# Mutating an antibody against DdrOC

The binder covers a patch of helices and loops on DdrOC, a bacterial HTH-type transcriptional regulator, where aromatic side chains lie among polar and charged ones.

Target sequence: MESLAQRFGRVVRDMRVERGLSQVDFGERCGFYQTYLSRIENGRANPSLNAVEVIANALGVTVYQLFDRVRDS

Starting antibody Fv: VH: QVQLVQSGAEVKKPGASVKVSCKAFGYTFTDHYLHWVRQAPGQGLEWVGWIEPGSGDTRYAQKFQGRVTMTRDTSISTAYMELSRLRSDDTAVYYCARVLDEDTQYFDSWGQGTMVTVSS VL: DIQMTQSPSSVSASVGDRVTIACQASQYILTNLNWYQQRPGKAPQLLIYAASTLQSGVPSRFSGSGSGTDFTLTINSLQPEDFATYYCQQNNAVSSTFGGGTKLEIK

The two are predicted to dock like this:
């Protein structure tokens, strides 16, 4: 059974891939170190609400839309 | 105790290069990004770039592209910043600073600074 | 690059006064804003991160507020040790930008 961090990370990765973005390009869009983005996507980070909002904005969705996707994953 | 200890002051001629060192104590050197920031006399703070000590990956401010090289030696927990083709307006105190938390990305620890003077 | 406009460039105040320092980002940066204090001849020290979170050991007379593009640092009841230069900072993996600084002087 996946943790919330694992589920969130997988959803973020899926949404990034759907948009044709490499991890490097998405990290740059977010202003994240690539190592940090990798840890987020692999469920090994605990991102703050600020980081979550940055991710949502970079994906072109609201935080609520992002978490709707997390809930349904 | 987290501490960043930098090399001593340098006096250089225009056109020369300088290499400043920053030795880390009290934490796992490869776990945290290190940034370099400079401050000309009587002026504000100016970002130079960062290094990821585990991989050696770097990013430089556009102003310094082609003149700055950041490296490290993980066996002695030491980062280096080399600035080439020095000009008088490169006269500044150069600091290294650690990012504690990659999420919030603030500098929690700073080196004591290294004065680099470039005079003709 | 994100520009950080800090004001005023200097302020003269007395012990016990309340001082506010403003910082404006050229782009929306959420609450990703840090404040540093620098005493003459010393390295900067972190005061506040994430716009309003006090670093451990920082006196409660310091406070930060704001989000988006407009941020303030407030120092209540100034003490002799507070006369220094203050910098705001936007920082991320792409670039880092400091405000021009605010020198706080004894009146």
């Amino acid at each position: 059974m996946e943790s919330l961090a694992q589920r969130f990370g997988r959803v973020v990765r899926d949404m990034r891939v759907e948009r044709g973005l490499s991890q490097v390009d998405f990290g740059e869009r977010c202003g994240f170190y690539q190592t940090y983005l990798s840890r987020i996507e692999n469920g090994r980070a605990n991102p703050s609400l600020n980081a979550v909002e940055v991710i949502a904005n970079a994906l072109g969705v609201t935080v609520y839309q992002l978490f709707d996707r997390v809930r349904d994953s | 105790q987290v501490q960043l200890v930098q090399s001593g002051a340098e006096v250089k001629k225009p056109g020369a290069s300088v290499k400043v060192s920053c030795k880390a104590f009290g934490y796992t050197f490869t776990d945290h990004y290190l940034h370099w920031v400079r401050q000309a006399p009587g002026q504000g703070l100016e970002w130079v770039g960062w290094i990821e000590p585990g991989s050696g990956d770097t990013r430089y401010a556009q102003k310094f592209q082609g003149r700055v090289t950041m490296t490290r030696d993980t066996s002695i927990s030491t980062a280096y910043m080399e600035l080439s083709r020095l000009r008088s307006d490169d006269t500044a105190v150069y600091y290294c600073a650690r990012v504690l938390d990659e999420d919030t990305q603030y500098f929690d620890s700073w080196g004591q600074g290294t004065m680099v003077t470039v005079s003709s | 690059d994100i520009q950080m406009t800090q004001s005023p460039s200097s302020v003269s105040a007395s012990v016990g006064d309340r001082v506010t320092i403003a910082c404006q980002a050229s782009q929306y940066i959420l609450t990703n804003l840090n404040w540093y204090q620098q005493r003459p001849g010393k390295a900067p020290q972190l005061l506040i991160y994430a716009a309003s979170t006090l670093q451990s050991g920082v006196p409660s007379r310091f406070s930060g507020s704001g989000s988006g593009t407009d941020f303030t640092l407030t120092i209540n009841s100034l003490q002799p040790e507070d006369f220094a230069t203050y910098y705001c900072q936007q920082n991320n993996a792409v670039s880092s930008t400091f405000g021009g600084g605010t020198k706080l002087e004894i009146k």

H: and L: mark the binder's heavy and light chains, and target residues have no prefix. Numbering runs sequentially along each chain. All structures and outcomes here come from computed predictions, with no affinity measured. Each round mutates the working design, the best one so far.

## Round 1: Y to F at position H:33, E to Q at H:102

Q: Do these mutations strengthen the binder's hold?

A: No, predicted binding gets far weaker. Originally H:Y33 hydrogen-bonds to T35, and H:E102 forms a salt bridge with R39. The variant cannot be placed reliably. Both replacements keep roughly the same shape, suggesting that the hydroxyl, the charge or both matter.

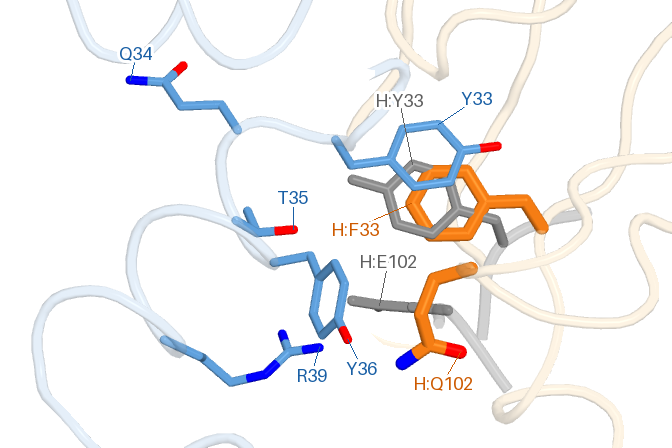
Y to F at H:33 and E to Q at H:102 (old side chains gray, new orange), near target T35 and R39 (blue). Throughout, dashed lines are the polar contacts of just the one model drawn; the discussion ignores those that don't recur across predictions.

## Round 2: Y to I at position H:33, V to I at H:99, D to S at H:103, V to A at L:94

Q: Tighter or looser binding after these mutations?

A: Much looser, as modelled. Both isoleucines touch target Y33, but the hydrogen bonds from H:33 to T35 and from H:103 to Y36 and S48 disappear. L:94 no longer reaches E28, and H:Q105 leaves G31 and Y33. Hydrophobic contact apparently cannot offset these losses.

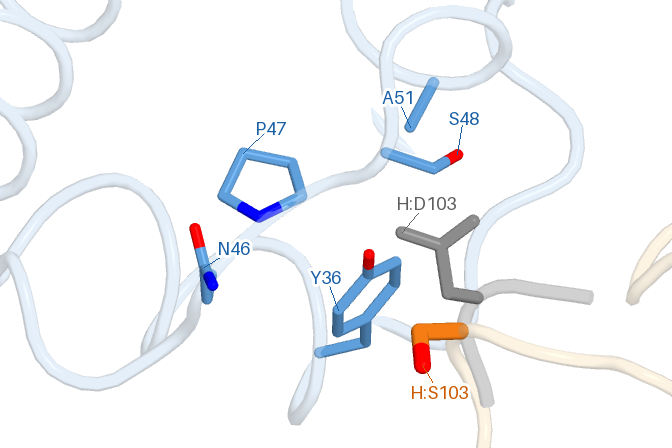
D to S at H:103, near target Y36 and S48.

## Round 3: D to T at position H:103, T to E at L:31

Q: Could this pair boost affinity?

A: No, predicted affinity falls sharply. H:T103 still rests against Y36 but loses the hydrogen bonds to Y36 and S48, plausibly for want of a carboxylate. L:E31 only grazes N50, L:N32 stops bonding to it, and H:Q105 again disengages.

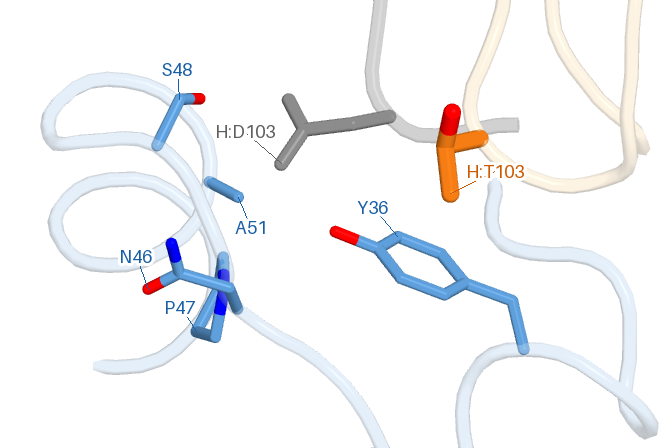
D to T at H:103, near target Y36 and S48.

## Round 4: Q to M at position H:105, L to Y at L:30, T to N at L:31, A to G at L:93

Q: Does this set make the binder stickier?

A: No, it is predicted to be far less sticky. No dependable pose emerges, so the cause is unclear. The mutations disturb two areas at once: H:Q105 and L:A93 originally meet G31 and Y33, while L:L30 and L:T31 meet N50.

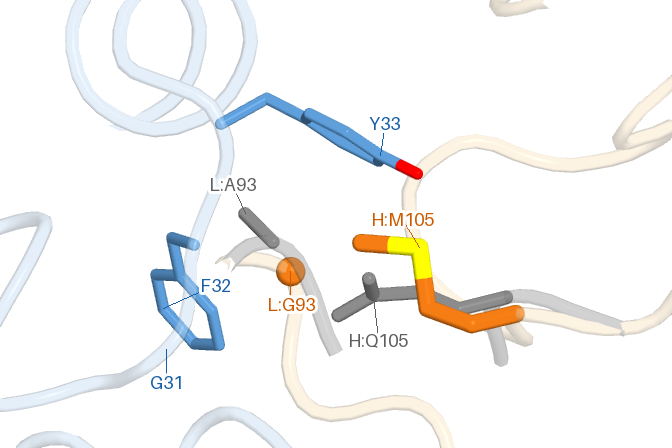
Q to M at H:105 and A to G at L:93, overlaid on the earlier pose near target G31 and Y33.

## Round 5: L to Y at position L:30, T to G at L:31, N to M at L:32, A to G at L:93

Q: Is this variant stronger or weaker than the working design?

A: Far weaker by prediction, and its placement is uncertain. Glycine and methionine remove the polar side chains that bond to N50, and the new glycines may loosen CDR-L1 and CDR-L3.

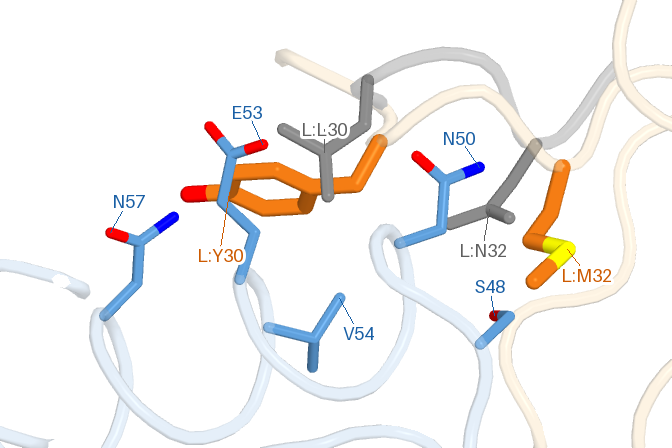
L to Y at L:30 and N to M at L:32, overlaid on the earlier pose near target N50 and E53.

## Round 6: D to E at position H:103, L to Y at L:30, T to I at L:31, N to L at L:91

Q: What do these mutations do to the strength of the complex?

A: They strengthen the modelled complex, and all four enter the working design. H:E103 keeps a carboxylate and the hydrogen bonds to Y36 and S48. L:Y30 lies against N50, and H:Q105 gains a hydrogen bond to target Y33. However, L:I31 and L:L91 make no steady contact, and N50 loses its bonds to L:31 and L:32. No single mutation can take the credit.

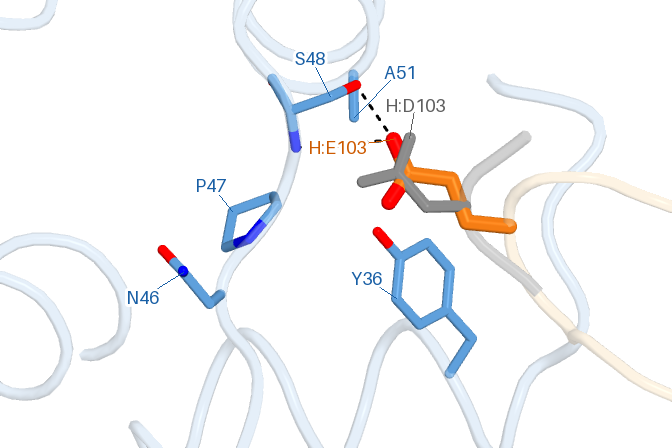
D to E at H:103, near target Y36 and S48.

## Round 7: T to S at position L:53, A to G at L:93

Q: Does this pair strengthen the binder's grip?

A: No, computed binding gets much weaker. L:53 has no steady contact before or after. L:G93 keeps the backbone hydrogen bond with G31 but loses alanine's packing against F32 and Y33, making the missing methyl group the likelier cause.

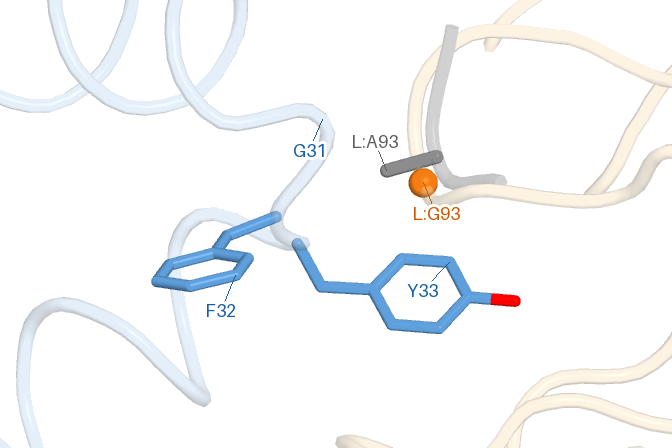
A to G at L:93, near target G31, F32 and Y33.

## Round 8: Y to N at position H:33, R to I at H:59, E to D at H:103, Y to R at L:30

Q: Tighter or looser binding with this set?

A: Far looser in the prediction, with no trustworthy pose. The mutations remove the rings lying against target Y33 and N50, and H:R59's salt bridge with E28. Aspartate at H:103 bonds to Y36 and S48 in the starting design, so it is the least likely culprit.

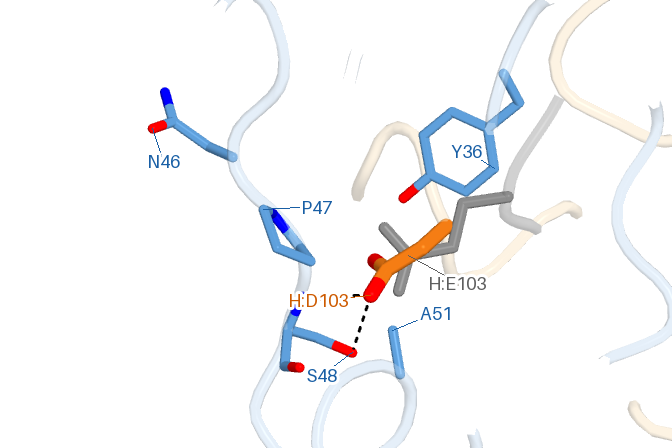
E to D at H:103, near target Y36 and S48.

## Round 9: R to Y at position H:59, E to R at H:103

Q: Could these mutations raise affinity?

A: No, expected affinity drops steeply, and the pose is unresolved. Tyrosine cannot supply the positive charge facing E28. Arginine at H:103 replaces a hydrogen-bond acceptor with a bulky donor, probably a poor match for Y36 and S48.

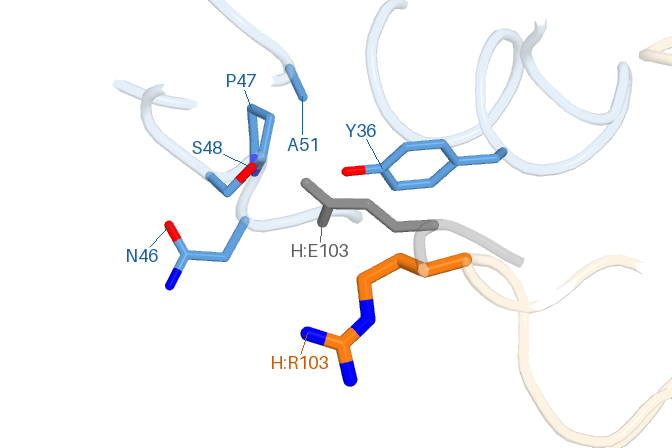
E to R at H:103, near target Y36 and S48.

## Round 10: D to K at position H:57, N to D at L:92

Q: Does this pair make the binder stickier?

A: No, much less sticky, as computed. H:K57 gains a hydrogen bond to Q34, as does L:Y30 to E53, while H:E102 loses its bond to T35. L:92 still touches G31. These contacts do not explain so large a drop.

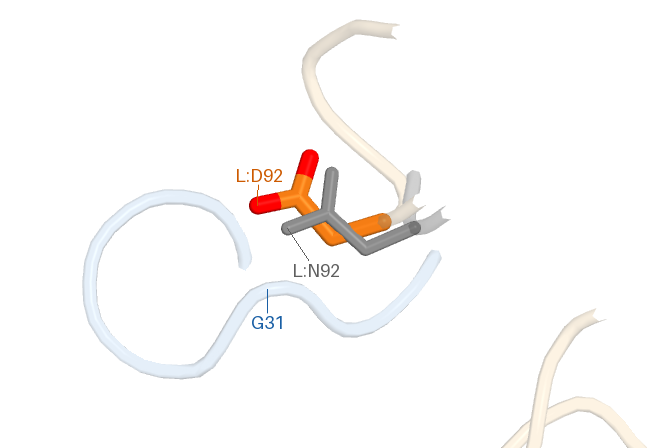
N to D at L:92, near target G31.

## Round 11: A to S at position L:93, V to T at L:94

Q: Is this a stronger or weaker binder than the working design?

A: Weaker, by prediction. Both positions keep their contacts, and L:S93 adds a hydrogen bond to the F32 backbone. Perhaps stripping water from the new hydroxyls costs more than that bond returns.

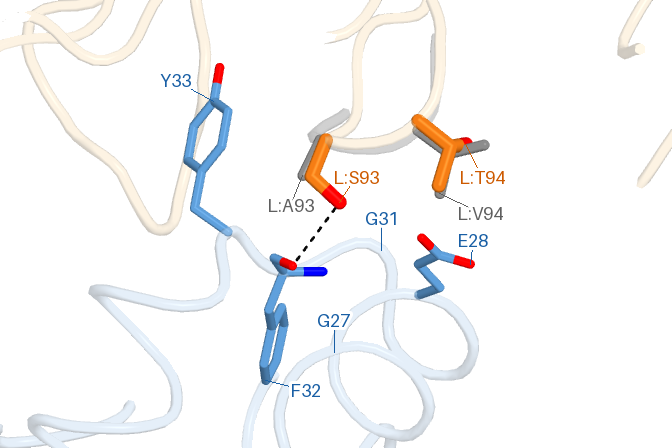
A to S at L:93 and V to T at L:94, near target E28 and F32.

## Round 12: E to R at position H:102, V to D at L:94

Q: What does this pair do to the complex's strength?

A: It greatly weakens the predicted complex, leaving no reliable pose. In the working design, H:E102 pairs with R39 and L:V94 rests against E28. Both mutations would bring like charges together, so repulsion is a plausible cause.

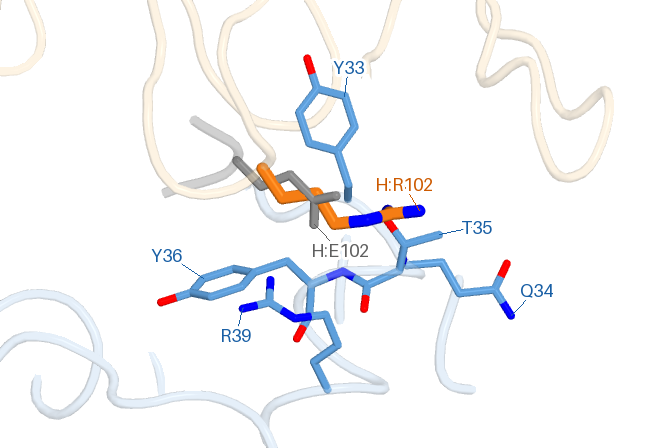
E to R at H:102, overlaid on the earlier pose near target Y36 and R39.

## Round 13: A to G at position L:93, V to Y at L:94

Q: Do these mutations strengthen the hold on DdrOC?

A: No, modelled binding gets weaker. L:Y94 spreads over G27, E28 and G31 and bonds to the F32 backbone. But glycine again gives up the packing on F32 and Y33, and H:E102 loses its bond to T35. The larger neighbour apparently cannot fully compensate.

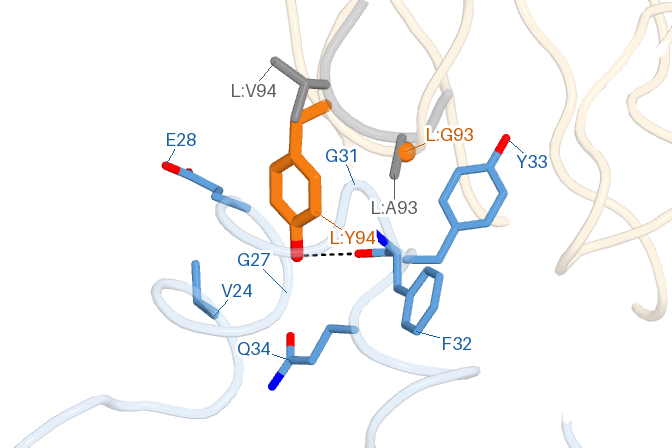
A to G at L:93 and V to Y at L:94, near target E28, G31 and F32.

## Round 14: Y to F at position H:33, R to A at H:59, E to R at H:102, Y to H at L:30

Q: Tighter or looser binding after this combination?

A: Much looser, as predicted, and the binder's placement is doubtful. The groups that bond to T35, E28 and R39 all go, and the ring against N50 shrinks. Their separate effects cannot be untangled.

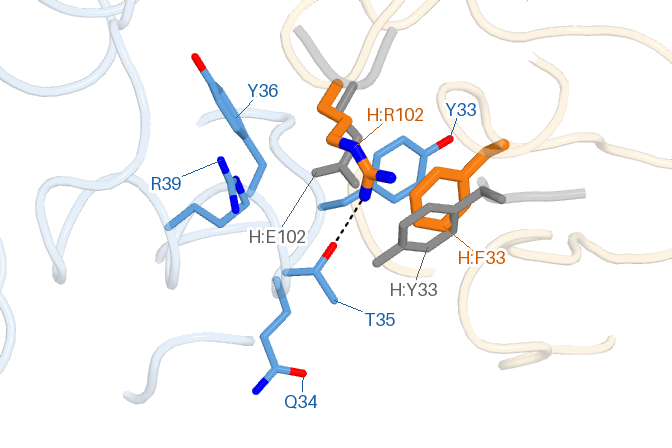
E to R at H:102 and Y to F at H:33, near target T35 and R39.

## Round 15: H to Y at position H:35, R to T at H:59

Q: Could this pair improve affinity?

A: No, computed affinity falls a long way, with no convincing pose. H:H35 hydrogen-bonds to target Y33, which a larger tyrosine may crowd. Threonine, short and neutral, cannot preserve the salt bridge with E28.

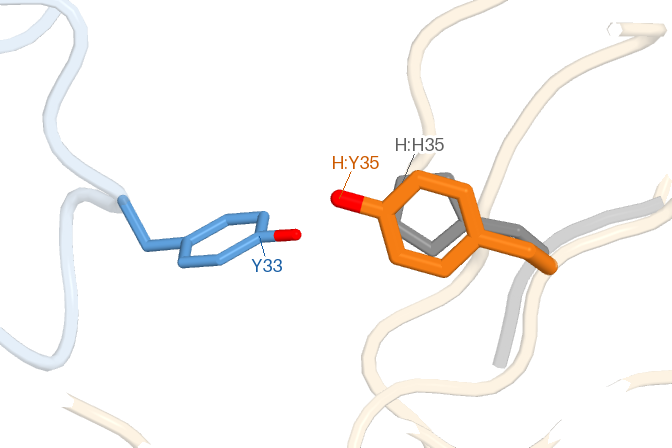
H to Y at H:35, overlaid on the earlier pose near target Y33.

## Round 16: W to F at position H:50, E to Y at H:103, N to T at L:92, A to K at L:93

Q: Do these mutations make the binder stickier?

A: No, far less sticky in the prediction, which settles on no clear pose. The ring against target Y33 shrinks, the carboxylate facing Y36 and S48 disappears, and a branched residue arrives beside G31. Lysine may also be too long for alanine's spot.

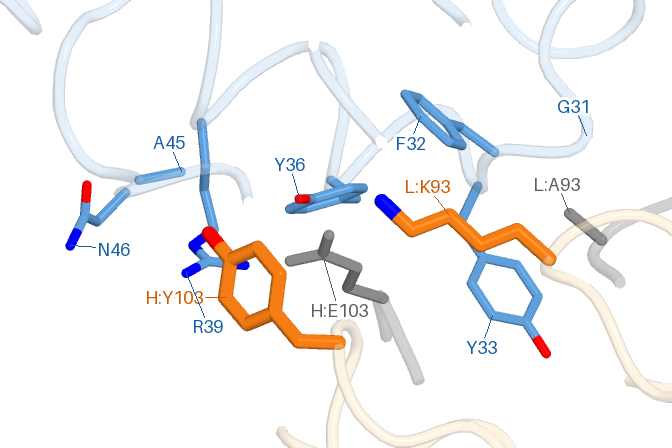
E to Y at H:103 and A to K at L:93, overlaid on the earlier pose near target F32, Y33 and Y36.

## Round 17: E to D at position H:103, Q to K at H:105

Q: Is this variant stronger or weaker than the working design?

A: Stronger, as modelled, and both mutations are kept. H:D103 retains the hydrogen bonds to Y36 and S48 and adds packing against S48. H:K105 loses glutamine's hydrogen bond to target Y33 but still lies against it, and L:N32 regains its bond to N50. The shorter acid may allow a closer fit, though neither mutation is tested alone.

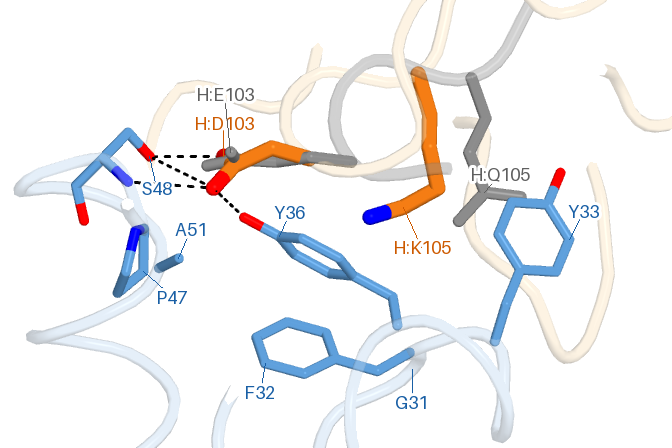
E to D at H:103 and Q to K at H:105, near target Y33, Y36 and S48.

## Round 18: Y to R at positions H:33 and L:30

Q: What do these arginines do to the strength of the complex?

A: They are predicted to weaken it greatly, and no reliable pose remains. In the working design, L:Y30 now lies against E53 and V54 and hydrogen-bonds to N57, while H:Y33 engages target Y33 and T35. Flexible arginine probably cannot reproduce the fit of a ring tipped with a hydroxyl.

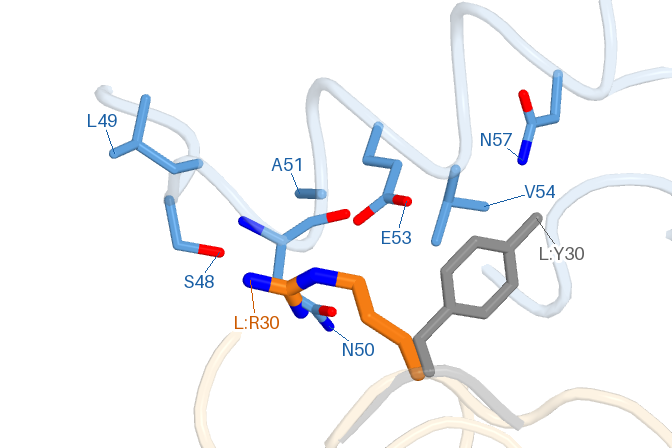
Y to R at L:30, overlaid on the earlier pose near target E53, V54 and N57.

## What DdrOC wants from a binder

The best design comes from round 17: VH: QVQLVQSGAEVKKPGASVKVSCKAFGYTFTDHYLHWVRQAPGQGLEWVGWIEPGSGDTRYAQKFQGRVTMTRDTSISTAYMELSRLRSDDTAVYYCARVLDEDTKYFDSWGQGTMVTVSS VL: DIQMTQSPSSVSASVGDRVTIACQASQYIYINLNWYQQRPGKAPQLLIYAASTLQSGVPSRFSGSGSGTDFTLTINSLQPEDFATYYCQQLNAVSSTFGGGTKLEIK

It is predicted to bind far better than the start. It carries Q to K at H:105, L to Y at L:30, T to I at L:31 (now resting against N50) and N to L at L:91, with H:103 back to aspartate.

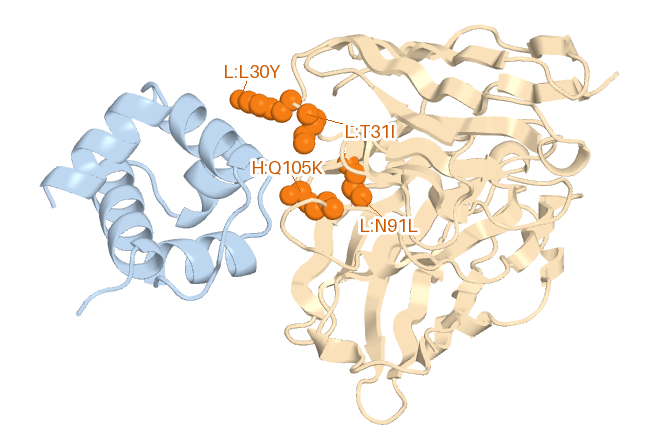
The final complex, with the target pale blue, the binder pale orange and side chains that differ from the start as orange spheres.

The predictions favor surrounding target Y33 with aromatic H:Y33 and H:W50, hydrogen-bonding H:H35, long H:K105 and small, nonpolar L:A93. They favor acids in CDR-H3, with glutamate at H:102 facing R39 and aspartate or glutamate at H:103 bonding to Y36 and S48. Target E28 is best met by positive H:R59 and nonpolar L:V94, and the helix from N50 to N57 by aromatic L:Y30 and polar L:N32.

Since mutations come in groups, lessons about single positions are inferences. The predictions argue against removing or reversing those charges, replacing H:Y33, or putting glycine, serine or lysine at L:93, even when a variant gains a hydrogen bond.